The target was a carboxypeptidase regulatory-like domain-containing protein from a Flavobacteriales bacterium.

Target sequence, possibly a single domain: MKKYVTGALVMGVLFSACEKEPGVGGKAEIRGHVYTVEYDDFTEQPTGVAYYTPEHRVYIVYGDNDHFDDDTRTGPDGEFRFSWLRKGSYRVFTYSECHPDSCDSGVKEVRFSVEIEDRKEVRELPDLVIENW

Starting nanobody, numbered sequentially along the chain: QVQLQESGGGLVQAGGSLRLSCAASGTTRIIIYGGWYRQAPGKEREFVATITIGGSTNYADSVKGRFTISRDNAKNTVYLQMNSLKPEDTAVYYCAVEDLVPGPYEYWGQGTQVTVSS

All the structures and binding effects that follow were computed, and none should be taken as an experimental finding.

We began in CDR1, where the binder bearing I32P was predicted to perform about like the starting design. Ile32 had rested against the target's Tyr95 and Val107, and proline kept only Tyr95. New contacts nearby, including binder Leu100 with target Val107, may have compensated. The starting sequence remained the working design.

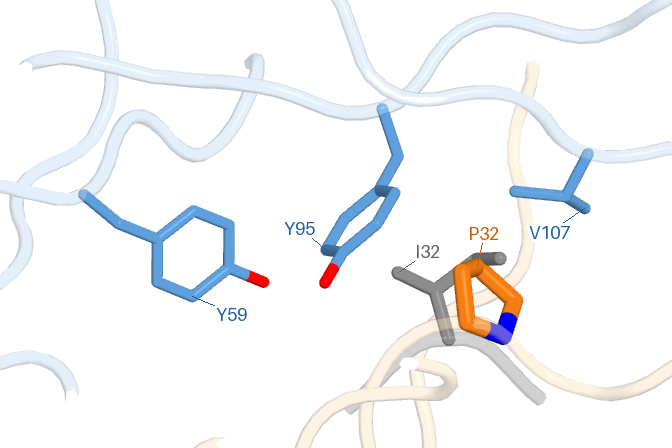
The I32P replacement beside target Tyr59, Tyr95 and Val107, with the old side chain gray, the new one orange and the target's residues blue. These views use one predicted model apiece and draw its polar contacts as dashes; the discussion ignores those that don't recur across predictions.

Predicted binding after I30Q was better than that of the working design, so this replacement was kept. Ile30 had leaned on the target's Val107, whereas glutamine only grazed Val107 and Ser105. Those contacts hardly explained a gain, though a polar side chain may have suited the edge of the interface.

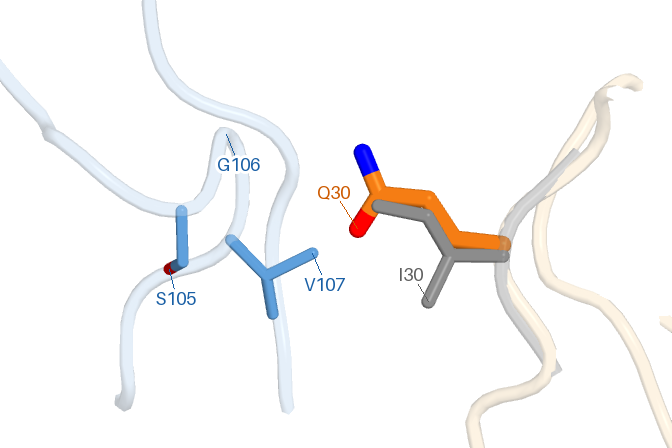
I30Q with target Ser105, Gly106 and Val107.

Carrying S56G, in CDR2, the binder was expected to bind worse than the working design. Ser56 had touched the target's Phe68 and hydrogen-bonded to its backbone. Glycine lost the bond and most of the contact, and perhaps also loosened the loop. Serine stayed.

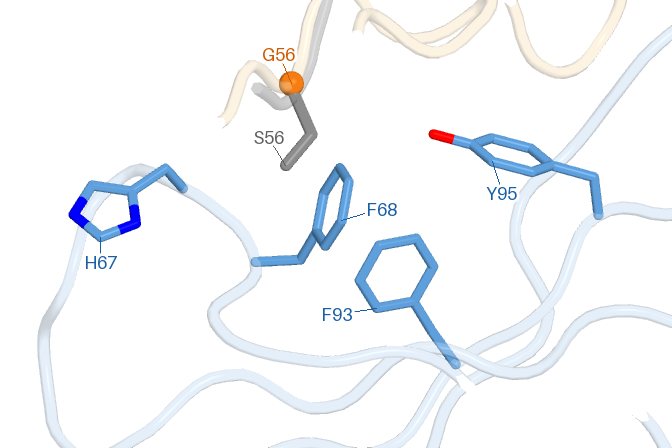
S56G with target His67, Phe68, Phe93 and Tyr95.

For the T50V variant, modelled binding probably improved. Thr50 had scarcely reached the target's Phe68, while valine settled against it. Valine is shaped like threonine but has a methyl in place of the hydroxyl, which plausibly made it a better neighbour for an aromatic ring. It joined the working design.

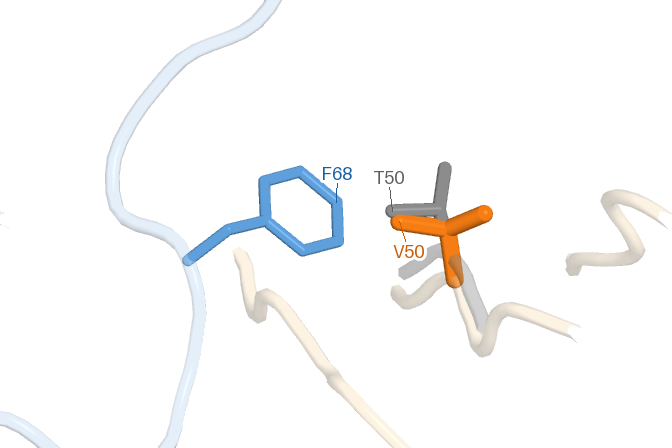
T50V with target Phe68.

The binder bearing I32Q was predicted to underperform the working design by a wide margin, and was dropped. By then Ile32 had no consistent hold on the target, and the variant could not be placed reliably, so contacts offered no explanation. Since proline had been tolerated earlier, the position may have needed a nonpolar side chain near the target's Tyr95.

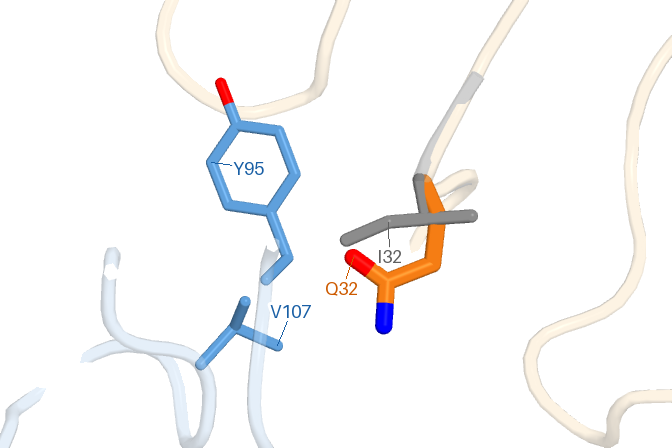
I32Q laid onto the earlier design's pose, with target Tyr95 and Val107.

Computed binding after I53V was roughly on par with that of the working design. Ile53 had spanned the target's Tyr95 and Val107, and valine, one carbon shorter, retained only Tyr95. The extra reach apparently counted for little, but with nothing gained, isoleucine stayed.

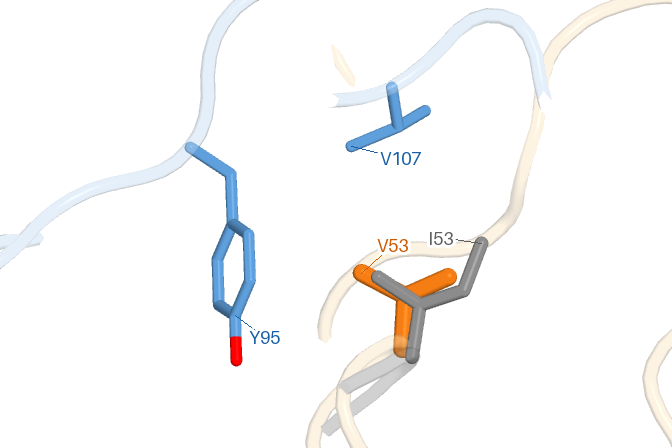
I53V with target Tyr95 and Val107.

Carrying E98P, in CDR3, the binder was predicted to bind far worse than the working design. Glu98 had formed salt bridges with the target's Arg57 and Arg73, and the variant yielded no trustworthy complex. Proline removed the charge and could also have distorted the backbone, so either might have been responsible. Glutamate was retained.

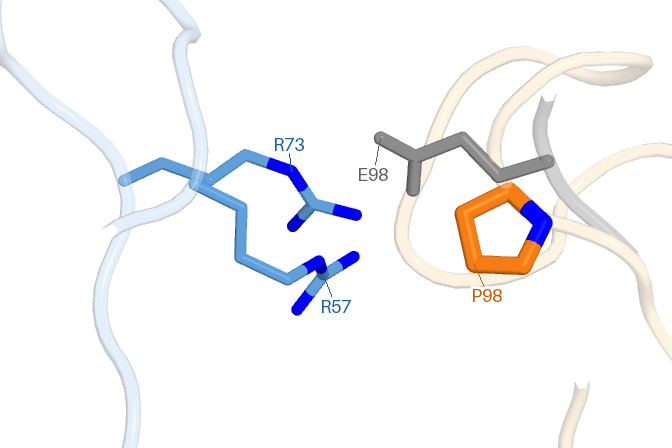
E98P laid onto the earlier design's pose, with target Arg57 and Arg73.

For the P104G variant, predicted binding probably persisted about unchanged. Pro104 had sat against the target's Glu55, while glycine merely brushed its Arg73. Meanwhile binder Leu100 reached target Val107, and binder Pro102 met target Thr36 and Asn132. A more flexible loop seemed to have traded one contact for others, and the working design stood.

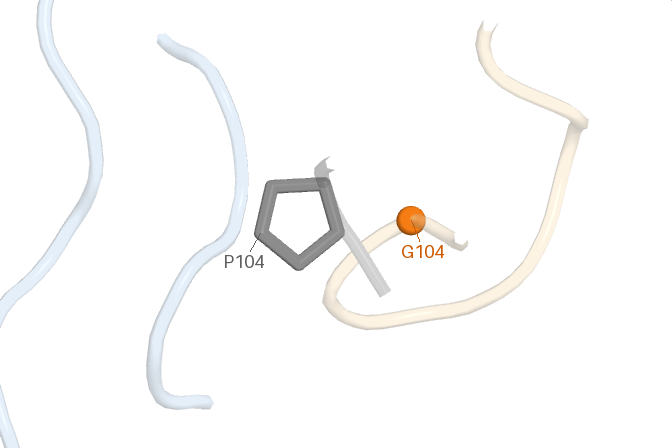
P104G with the old binder laid onto the new pose and no target residue close enough to draw.

The binder bearing N58D fell far short of the working design in the prediction, and was set aside. Asn58 had lain against the target's Phe68 and hydrogen-bonded to the backbone of its Asp69. With aspartate, the binding geometry became uncertain. This replacement removed a side-chain hydrogen-bond donor and put negative charge near target Asp69 and Asp70, a likely source of repulsion.

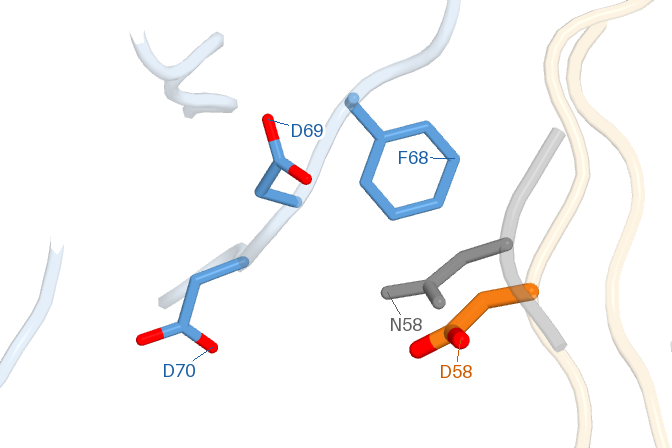
N58D with target Phe68, Asp69 and Asp70.

Modelled binding after T57L was worse than that of the working design. Thr57 had made a backbone-to-backbone hydrogen bond with the target's Phe68. Leucine lost it and only skimmed target His67 and Phe68, although binder Leu100 gained a contact with target Tyr95. Beta-branched threonine favors an extended backbone and may have held that bond in register, so it stayed.

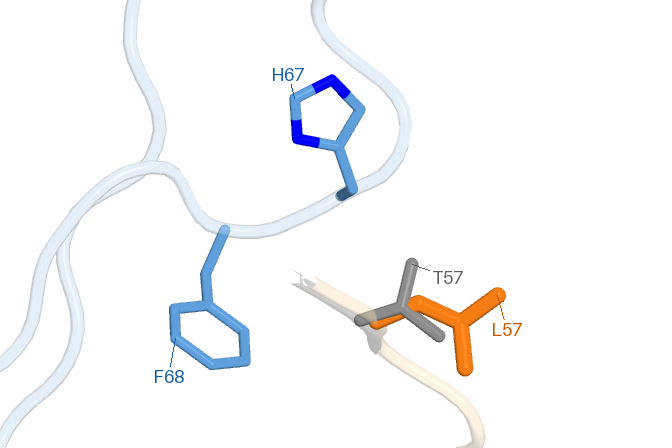
T57L with target His67 and Phe68.

Carrying Y33R, the binder was expected to bind better than the working design, and arginine was adopted. Tyr33 had rested on the target's Arg57 and Tyr59. Arginine kept the Arg57 contact and added a salt bridge to target Asp71, which presumably outweighed the cost of bringing two positive charges together.

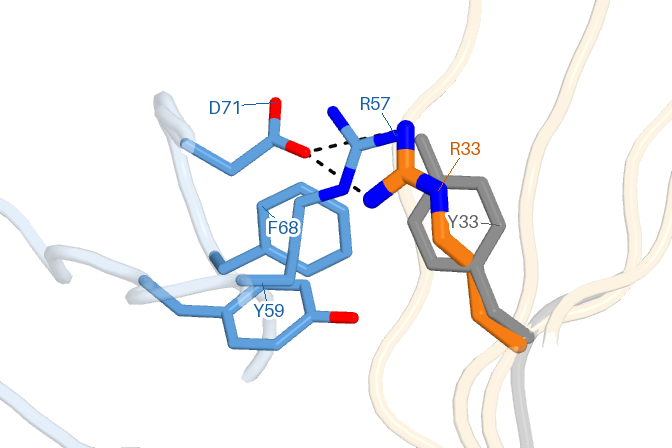
Y33R with target Arg57, Tyr59, Phe68 and Asp71.

For the variant combining Y59V, L100M and P104G, predicted binding probably improved, and all three were carried forward. Binder position 59 made no lasting contact before or after. Leu100 had touched the target's Tyr95, Ser96 and Glu97, and methionine exchanged Tyr95 for Val107. Pro104 had met target Glu55 and His56, while glycine only grazed Glu55 and Arg73.

Elsewhere, binder Pro102 reached target Thr36 and Ile130, and binder Asn58 gained a hydrogen bond to the target's Phe68 backbone. CDR3 may have settled more snugly, but no single replacement could take the credit, and P104G alone had earlier been about neutral.

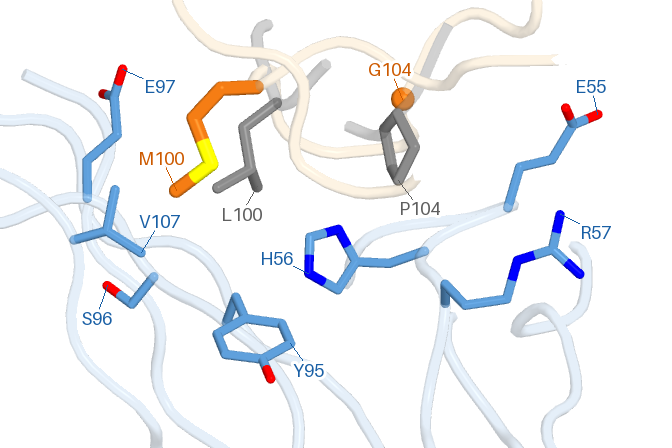
L100M and P104G with target Glu55, His56, Arg57, Tyr95, Ser96, Glu97 and Val107.

The binder bearing R33Q, S56V and N58K was predicted to perform much like the working design. Gln33 gave up the salt bridge to target Asp71, but escaped the like charge of target Arg57 and hydrogen-bonded to target Tyr59. Val56 traded serine's hydrogen bond for packing against the target's His67, Phe68 and Phe93. Lys58 lost the bond to the Phe68 backbone, yet still touched that residue and bonded to the target's Asp69 backbone. Gains and losses may have cancelled, and none of these replacements was kept.

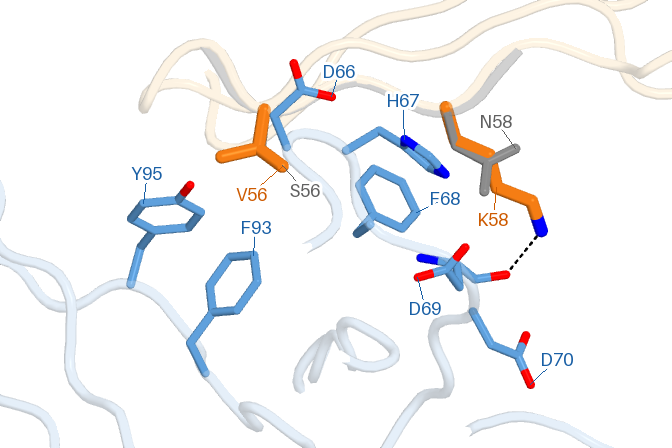
S56V and N58K with target His67, Phe68, Asp69, Asp70, Phe93 and Tyr95.

Computed binding after N58E was far worse than that of the working design. Asn58 had bonded to the backbone of the target's Phe68 and Asp69, whereas glutamate left no dependable model of the complex. Both acids had now fared badly, while the longer lysine had been tolerated alongside other replacements. That pointed to negative charge more than size, and asparagine stayed.

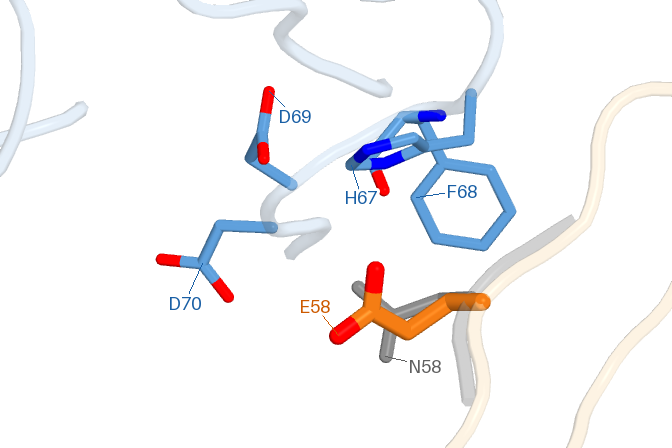
N58E laid onto the earlier design's pose, with target His67, Phe68, Asp69 and Asp70.

Carrying R33K, the binder was predicted to bind far worse than the working design, and no convincing placement emerged. Arg33 had bridged to the target's Asp71 while lying against its Arg57. Losing that bridge could not be the whole story, since tyrosine and glutamine had managed without it. Perhaps lysine kept the repulsion from Arg57 without arginine's flat, stackable head group to offset it. Arginine remained.

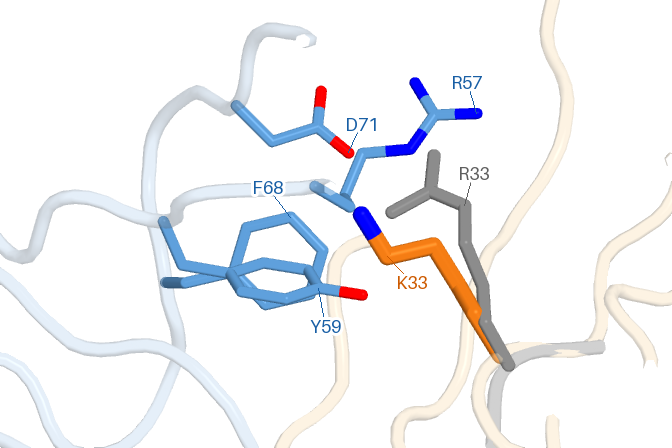
R33K laid onto the earlier design's pose, with target Arg57, Tyr59, Phe68 and Asp71.

The best design overall therefore carried I30Q, Y33R, T50V, Y59V, L100M and P104G. It was predicted to bind far better than the start, through a confidently modelled interface.

Its sequence was: QVQLQESGGGLVQAGGSLRLSCAASGTTRQIIRGGWYRQAPGKEREFVAVITIGGSTNVADSVKGRFTISRDNAKNTVYLQMNSLKPEDTAVYYCAVEDMVPGGYEYWGQGTQVTVSS

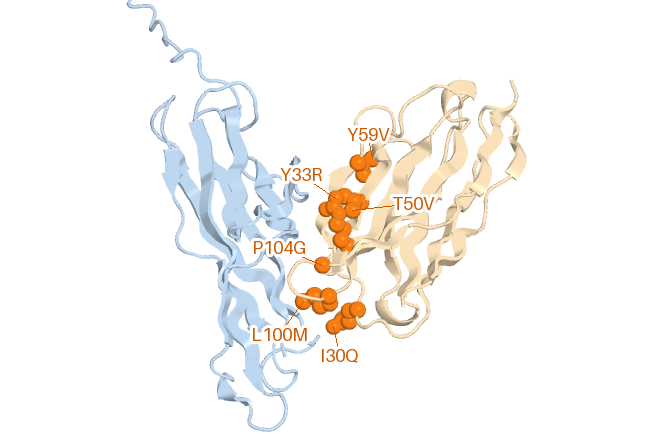
The whole final complex, with the target pale blue, the binder pale orange and the side chains that differ from the start as orange spheres.

So what did this target want? Around its Phe68 and Asp69, the predictions favored nonpolar valine at binder position 50 and hydrogen bonds to the target's backbone from Ser56, Thr57 and Asn58. The target's Tyr95 was covered by binder Ile32, Thr52 and Ile53, with a little latitude for smaller nonpolar residues at 32 and 53. Polar glutamine was preferred at binder position 30, where it finally bonded to the target's Ser105 backbone.

The predictions also favored matched charges, with binder Arg33 facing target Asp71, and binder Glu98 and Glu106 facing the basic patch of target Arg57 and Arg73. Binder Met100 and Pro102 added packing, though neither was tested alone. What the models most disfavored was an acid at binder position 58, lysine at 33, glutamine at 32 and proline at 98, followed by glycine at 56 and leucine at 57.